# Side-chain edits in a minibinder designed against a PA2169 family protein

The target was a PA2169 family four-helix-bundle protein from the Chryseobacterium group.

Target sequence (possibly one domain of the protein): MENNKTVDVLNNLLQITNDRLEGFKNVDAKMISSYPKLRDEYDHGVIQSNRFRTELSTLITEKGGDPNDTATVAGGLHRTWIDVKNSLSFDKGEVTLENVLFGEGAAIKAFEKALDSGDLCPESSKVVQDQLHELKASYRKFESLEENNETE

Starting binder sequence: SRHEEKYEEFLEMVREGKSIKELVKFVNDLLEKYLNENAGTVSLENPDSREFIKFFLSSVAILRELIRRAKQ

Predicted starting complex, target first:
Amino acid sequence: MENNKTVDVLNNLLQITNDRLEGFKNVDAKMISSYPKLRDEYDHGVIQSNRFRTELSTLITEKGGDPNDTATVAGGLHRTWIDVKNSLSFDKGEVTLENVLFGEGAAIKAFEKALDSGDLCPESSKVVQDQLHELKASYRKFESLEENNETE
Amino acid sequence: SRHEEKYEEFLEMVREGKSIKELVKFVNDLLEKYLNENAGTVSLENPDSREFIKFFLSSVAILRELIRRAKQ
């Protein structure tokens, strides 16, 4: 009973992490090469997301669940919309940052909701809390790049 | 439905000749609001989500065509 609720919450967060990883991996390489500080944060995001996936998958398996390797419907809508915005002749660095900040903000909200649900066992809650702290640090780094107009 | 009403509002903006930038902002604000309000409940098994997706993708299709024409 308790493990089923914890597994369901962890799988939702795993799907959100899969969305995050897909977003960081599928950036236009030519465009991002023009923004080396942003590219560095994207590279960090890939490594971090893969680690989060491993941590969440391990918890799910230990609790008798099957890790869900799919992305979310919400993430798919967001990525579809990003493609539309990128097809315009905007400042692609600034549009990329806006999209990242929205996606990171949504992930943070989902992690906060998961922690507030009461459905996570203590071990899982600690892992998710540590991941949330990292997400908030990542968000502040991207926010700093936007505020300082450092889309280099 | 509320999603259909927002789609009709979008279509009226198109008929009125609103700029692509204005149309993009409308759809962007609509998507962000929807995802912020419905985080965790968006699924293909949720009828409200399916209705939103239907009208959202219809709006995207119109915008893609308008953008394509503007680039010619």
């Amino acid at each position: 009973m308790e493990n089923n609720k914890t597994v369901d919450v962890l799988n939702n967060l795993l799907q959100i992490t899969n969305d995050r990883l897909e977003g960081f991996k599928n950036v236009d390489a030519k465009m991002i090469s023009s923004y080396p500080k942003l590219r560095d944060e994207y590279d960090h995001g890939v490594i971090q997301s893969n680690r989060f996936r491993t941590e969440l998958s391990t918890l799910i398996t230990e609790k008798g669940g099957d890790p869900n390797d799919t992305a979310t419907v919400a993430g798919g809508l967001h990525r579809t919309w990003i493609d539309v915005k990128n097809s315009l002749s905007f400042d692609k660095g600034e549009v990329t940052l806006e999209n990242v900040l929205f996606g990171e903000g949504a992930a943070i909200k989902a992690f906060e909701k998961a922690l507030d649900s009461g459905d996570l066992c203590p071990e899982s809650s600690k892992v998710v809390q540590d991941q949330l702290h990292e997400l908030k640090a990542s968000y502040r780094k991207f926010e700093s790049l936007e505020e300082n107009n450092e889309t280099e | 439905s509320r999603h259909e009403e927002k789609y009709e509002e979008f279509l009226e903006m198109v008929r009125e000749g609103k700029s692509i930038k204005e149309l993009v902002k409308f759809v962007n604000d609509l998507l962000e609001k929807y995802l912020n309000e419905n985080a965790g409940t968006v699924s293909l098994e949720n009828p409200d989500s399916r209705e939103f997706i239907k009208f959202f993708l219809s709006s995207v299709a119109i915008l893609r065509e308008l953008i394509r024409r503007a680039k010619q």

All structures and binding effects described here were predicted by computation, and none was measured experimentally.

## 1. V27D/L35P/V60I

With V27D/L35P/V60I, the binder ranked far worse than the starting sequence, which remained the parent. Binder V27 and V60 had rested against target W81, V60 also against V84, and binder L35 against target A74 and F102. The variant could not be placed reliably. A charge beside the tryptophan and a proline within helix 2 were both plausible causes, but the edits were not separated.

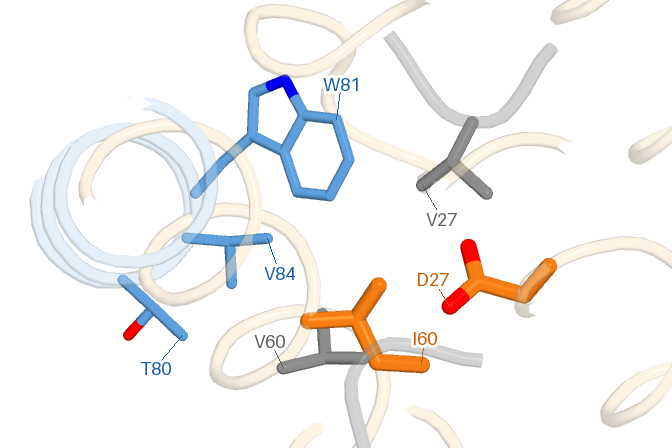
V60I and V27D near target T80, W81 and V84, with the variant overlaid on the parent's pose (old side chains gray, new ones orange, target residues blue). Throughout, dashed lines are the polar contacts of just the one model drawn; the description keeps to bonds found in a majority of the models.

## 2. L31A/A39V

L31A/A39V ranked worse than the parent sequence and was dropped. In helix 2, binder L31 had covered target L77 and W81, whereas A39 had no consistent partner. The variant's binding position was uncertain. Shortening the leucine may have removed useful nonpolar surface, although valine, which favors helices less than alanine, could also have contributed.

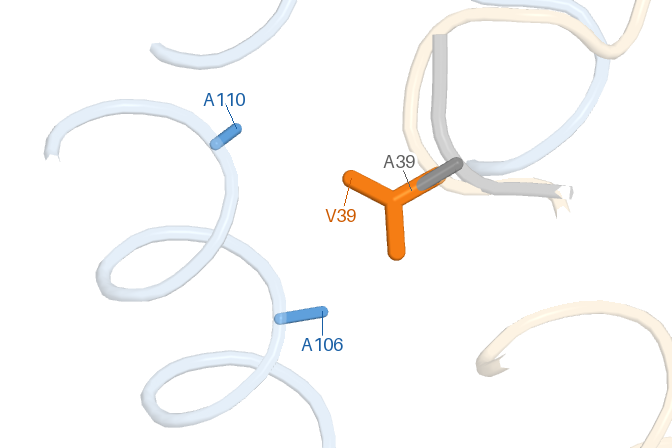
A39V with target A106 and A110.

## 3. N28A/E32M/K71R

Predicted affinity fell sharply with N28A/E32M/K71R, and the parent sequence was kept. Binder N28 had hydrogen-bonded to target W81 and K85, E32 had lain against target F102, and K71, in helix 3, had bonded to the backbone of target S87. Alanine cannot make the side-chain bonds of asparagine, but without a dependable model of the complex, the loss could not be assigned.

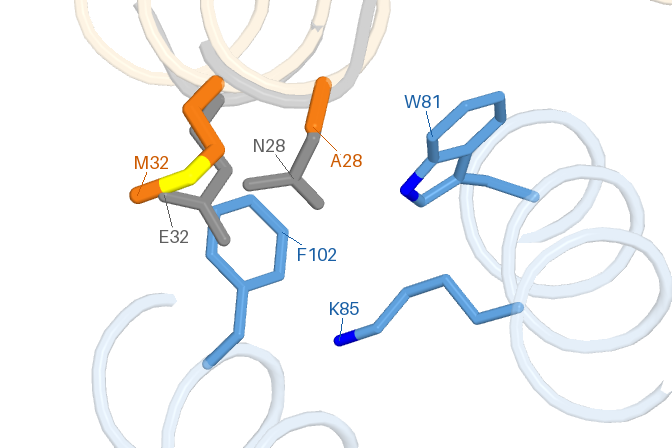
N28A and E32M with target W81, K85 and F102.

## 4. A39Y/R64K

A39Y/R64K left the ranking essentially unchanged and was not adopted. Where alanine had made no lasting contact, binder Y39 reached target I16, A74 and A106 and hydrogen-bonded to D19. Binder L35 additionally met target H78, and K64 touched target V84 as the arginine had. The added contacts did not explain the flat result.

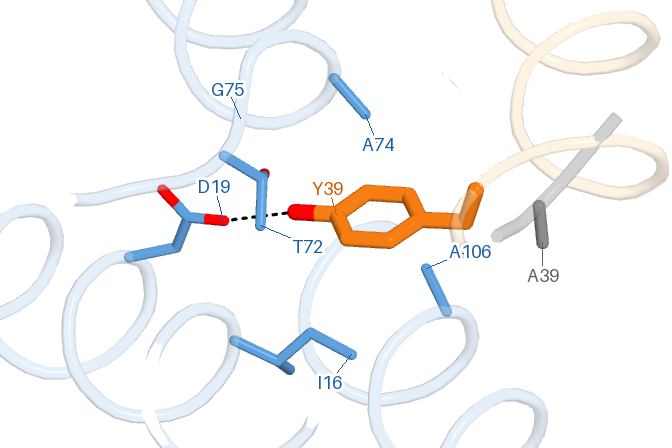
A39Y among target I16, D19, T72, A74, G75 and A106.

## 5. H3F/A39Y/T41D

Predicted affinity rose with H3F/A39Y/T41D, which became the parent sequence. Binder Y39 again lay against target I16, A74 and A106, now hydrogen-bonding to the G75 backbone as well as to D19. At the end of helix 2, D41 formed a salt bridge with target K113, where threonine had lacked a regular partner. Position 3, in helix 1, stayed out of the interface.

Elsewhere, binder K21 met target F90, F56 met T80, and the G40 backbone bonded to target N12. Since Y39 had brought no net gain in step 4, the new charge pair was a plausible contributor, but no edit was isolated.

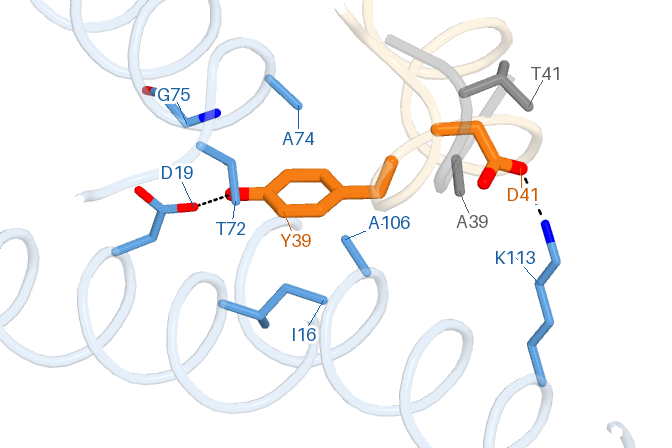
A39Y and T41D with target I16, D19, A74, G75, A106 and K113.

## 6. N36F

The single edit N36F ranked better and was carried forward. The asparagine in binder helix 2 had only grazed target F102 and K109, whereas phenylalanine lay across F102, G105, A106 and K109. Small glycine and alanine residues leave a shallow patch on a helix surface, which probably suited a flat, nonpolar ring. Binder L35 also gained target L77, while K21 lost target F90.

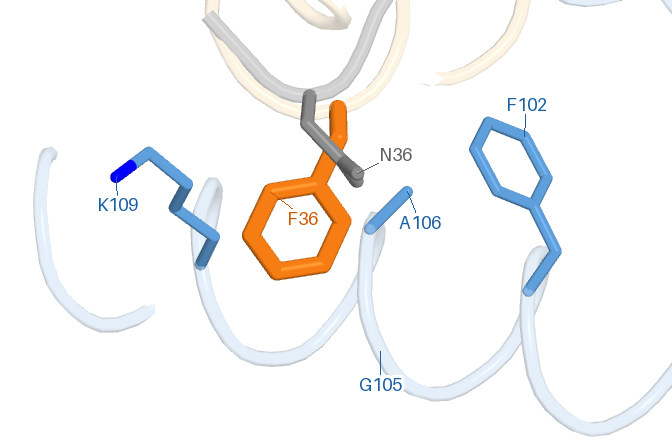
N36F with target F102, G105, A106 and K109.

## 7. N28R/F36K

N28R/F36K lowered predicted affinity greatly, so the parent sequence stood. Binder R28 stayed against target W81 but lacked the asparagine's hydrogen bond. K36 only brushed target F102, giving up the patch that phenylalanine had covered, and binder L35 lost target L77. Given step 6, removal of the ring was a likely cause, though the arginine may have shared responsibility.

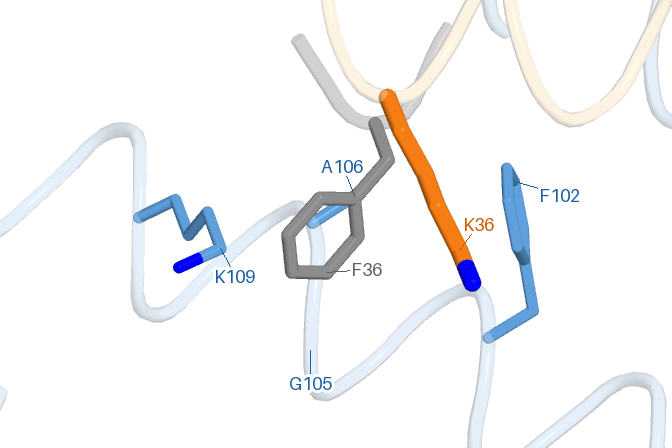
F36K with target F102, G105, A106 and K109.

## 8. L35F

On its own, L35F ranked far worse and was discarded. Binder F35 touched the same target residues as leucine had: A74, L77, H78 and F102. However, its neighbor F36 lost target F102, which binder L31 now contacted. The larger, more rigid side chain may have fitted this central site poorly and disturbed the residues around it.

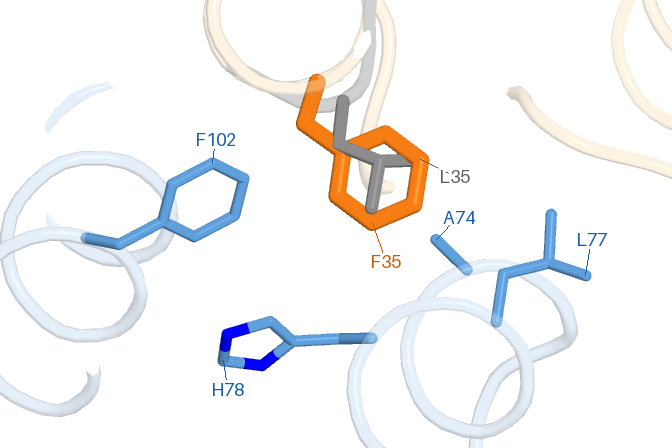
L35F among target A74, L77, H78 and F102.

## 9. L31R/R64G

A large fall in predicted affinity followed L31R/R64G, and neither edit was kept. Binder R31 retained leucine's contact with target W81 and hydrogen-bonded to H78, but brought a positive charge close to target K85. G64 gave up only marginal contacts, although glycine can destabilize a helix. Binder I20 lost target L88 and L35 lost H78. Repulsion, a looser helix 3, or both may have outweighed a new salt bridge between binder E37 and target K109.

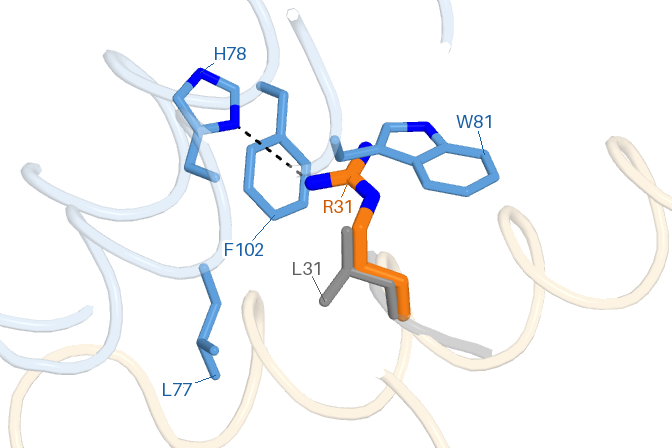
L31R with target L77, H78, W81 and F102.

## 10. N28K/G40S

N28K/G40S ranked better and replaced the parent sequence. Binder K28 remained against target W81, exchanging the asparagine's hydrogen bond for a salt bridge with target E98. Lysine seemed suited to this site because its hydrocarbon stem can line a ring while its tip reaches an acid. S40 kept glycine's backbone bond to target N12.

Binder E32 now touched and hydrogen-bonded to target W81, despite lying near the like-charged E98, and binder I53 lost target L77. This step alone did not apportion the gain between the edits.

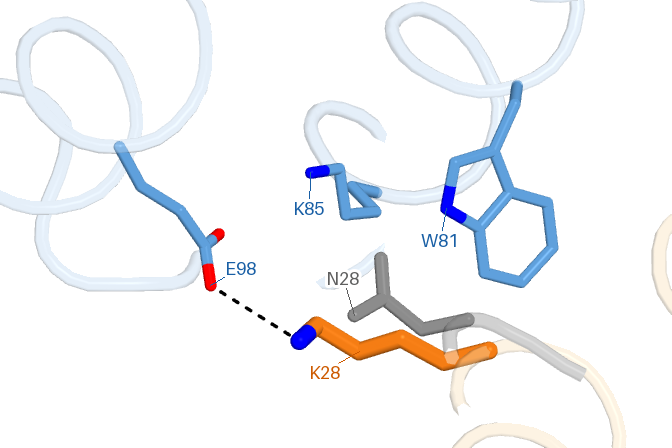
N28K with target W81, K85 and E98.

## 11. L35F

In the updated parent sequence, L35F again reduced predicted affinity steeply and was rejected. Binder F35 kept target L77 and H78 but traded A74 for F102. The contacts shifted differently than in step 8, so the common cause was more likely the ring's size or shape than any particular lost contact.

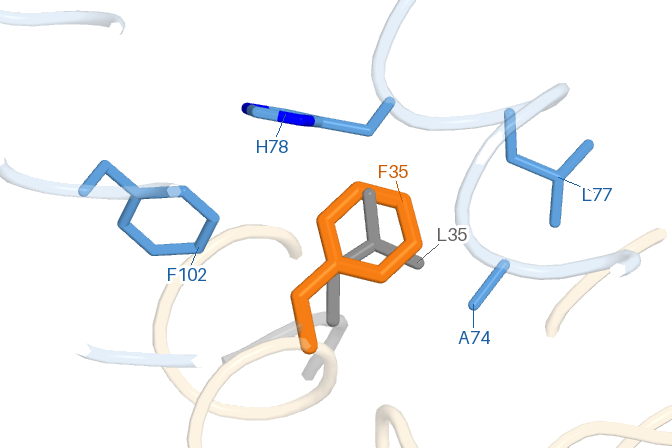
L35F with target A74, L77, H78 and F102.

## 12. K28M/F36G/D41S

The variant K28M/F36G/D41S ranked far below the parent sequence, which was retained. Binder M28 still touched target W81 but could not pair with E98. G36 left the patch around target G105 and A106 uncovered, and S41 lost the salt bridge to target K113. Binder E32 also lost target W81 and a salt bridge to K85, while I53 regained L77. With so much removed together, no single loss could be blamed.

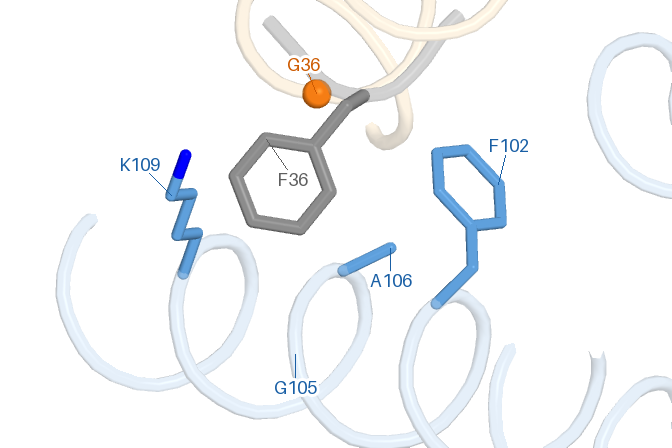
F36G with target F102, G105, A106 and K109.

## 13. V24M/D41E/R64K

Predicted affinity fell with V24M/D41E/R64K, and the edits were set aside. In helix 2, binder M24 added target V84 and K85 to valine's partners, W81 and L88. E41 preserved the salt bridge to target K113, and position 64 remained peripheral. Despite small gains elsewhere, binder E32 lost its interactions with target W81 and K85. The longer methionine may have crowded that region, although it was not tested alone.

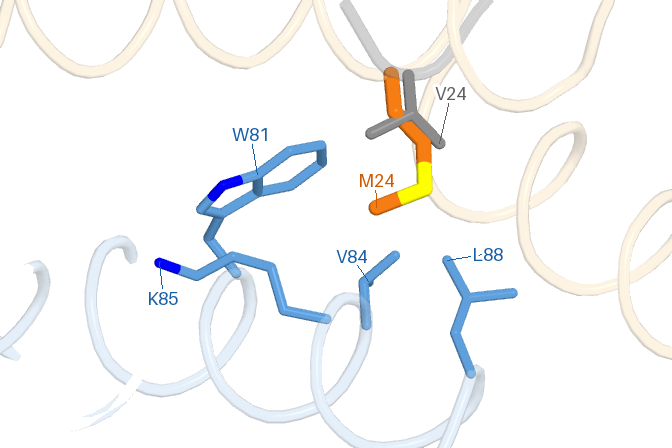
V24M with target W81, V84, K85 and L88.

## 14. I20T/E32D/S40R

I20T/E32D/S40R ranked much worse and was not carried forward. Binder I20 had only skimmed target L88, but E32 had engaged target W81 and K85, and the S40 backbone had bonded to target N12. No trustworthy arrangement emerged for the variant. Aspartate might have been too short to replace the glutamate, or arginine too bulky at position 40, but both explanations remained conjecture.

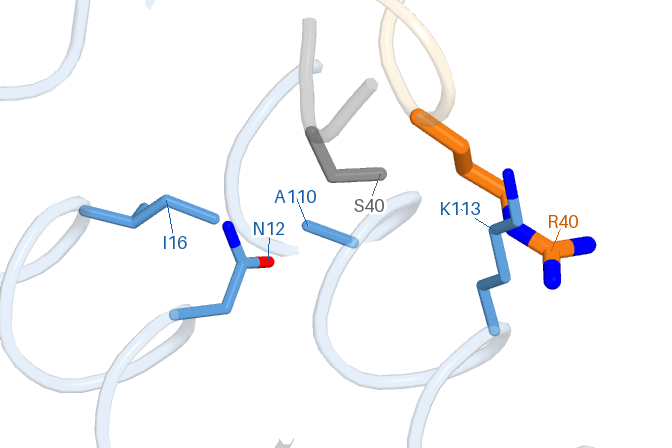
S40R near target N12, I16, A110 and K113, with the variant overlaid on the parent's pose.

## 15. K28N

The reversion K28N ranked worse, so lysine stayed. Binder N28 recovered its hydrogen bond to target W81 but lost the salt bridge to E98. Binder E32 lost its hold on W81, while I53 regained target L77. Because S40 was still present, this step isolated the benefit of lysine, which probably came from pairing with E98 and perhaps from positioning E32.

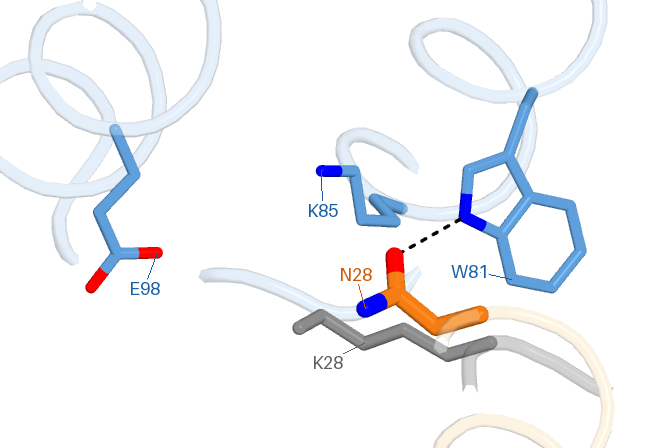
K28N with target W81, K85 and E98.

## 16. V42L/F52M

Predicted affinity held roughly steady with V42L/F52M, and the parent sequence was unchanged. In the loop after helix 2, binder L42 kept valine's contacts with target V73 and A74 and extended to L77. In helix 3, M52 largely withdrew from target L77, which phenylalanine had covered. The changes may have offset each other, or each may have mattered little.

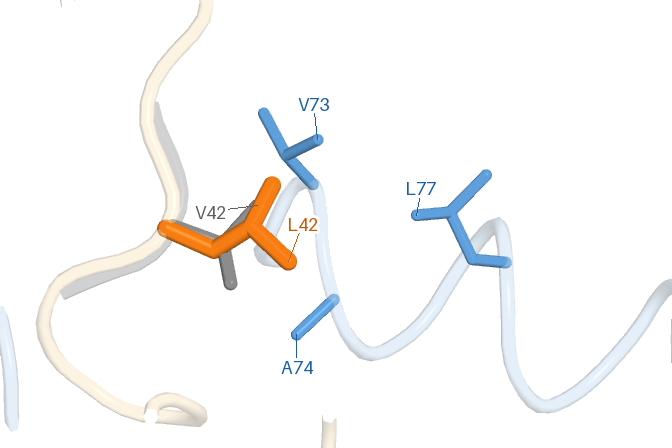
V42L with target V73, A74 and L77.

## 17. I20P/V42L

I20P/V42L raised predicted affinity and became the parent sequence. Like isoleucine, binder P20 made only slight contact with target L88, and L42 met the same target residues as valine, V73 and A74. Elsewhere, binder K21 regained target F90, L63 reached V84, and E37 made a backbone hydrogen bond with target K109.

The edited residues' own contacts did not explain the gain. Proline is often well accommodated at the start of a helix, as here in helix 2, and may have adjusted its placement, but neither edit was tested alone.

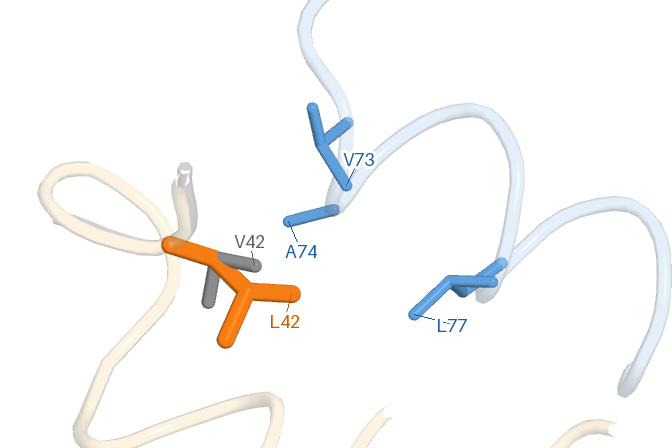
V42L beside target V73, A74 and L77.

## 18. F36W/E37K

With F36W/E37K the ranking dropped far below that of the parent sequence, and both edits were discarded. Binder W36 touched target K109 in addition to phenylalanine's partners, F102, G105 and A106. K37 lost the backbone bond to target K109 and replaced an acid with a base beside that lysine. Binder L35 lost target F102, and K71 lost its bond to the S87 backbone. An oversized ring, the charge reversal, or both may have been responsible.

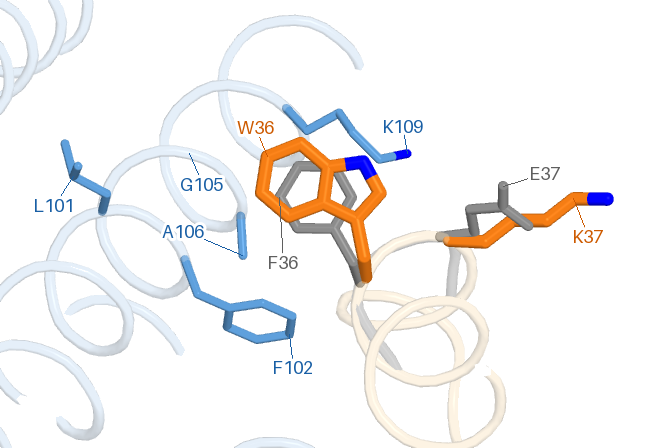
F36W and E37K with target L101, F102, G105, A106 and K109.

## Final design and target preferences

The best design came from step 17 and carried H3F/I20P/N28K/N36F/A39Y/G40S/T41D/V42L. It ranked far better than the starting sequence, and its interface was predicted with confidence.

Final binder sequence: SRFEEKYEEFLEMVREGKSPKELVKFVKDLLEKYLFENYSDLSLENPDSREFIKFFLSSVAILRELIRRAKQ

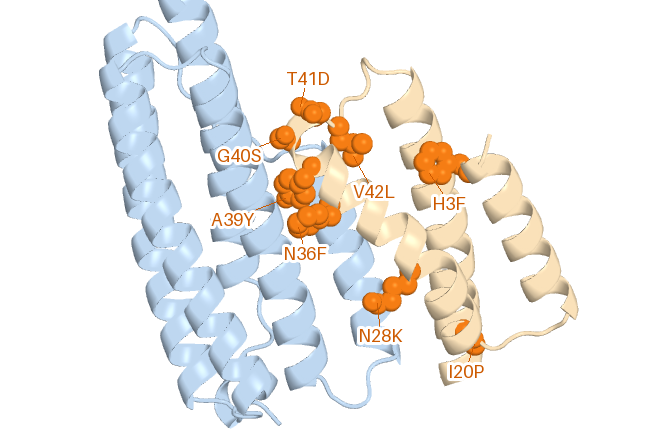
The final complex, with the target pale blue, the binder pale orange and the side chains that differ from the start shown as orange spheres.

The predictions favored a largely nonpolar face over target L77, W81, V84 and L88, supplied by binder V24, V27, L31, F52, F56, V60, L63 and I67, although none of these was varied alone. Single edits gave the clearest preferences: leucine over phenylalanine at binder position 35, beside target A74, L77 and H78; phenylalanine over asparagine at 36, across target F102, G105 and A106; and lysine over asparagine at 28, between target W81 and E98.

Less directly, the predictions supported a tyrosine at binder position 39 reaching target I16 and D19, an aspartate at 41 facing target K113, and a glutamate at 32 beside target W81 and K85. Leucine at 42 covered target V73 and A74.

The predictions disfavored an aromatic ring at binder position 35 and, in combined edits, proline at 35, charge at 27 or 31, a shortened side chain at 31, and lysine, glycine or tryptophan at 36. Larger side chains that merely added contacts did not reliably raise predicted affinity; matching the size and charge of each site appeared to matter more.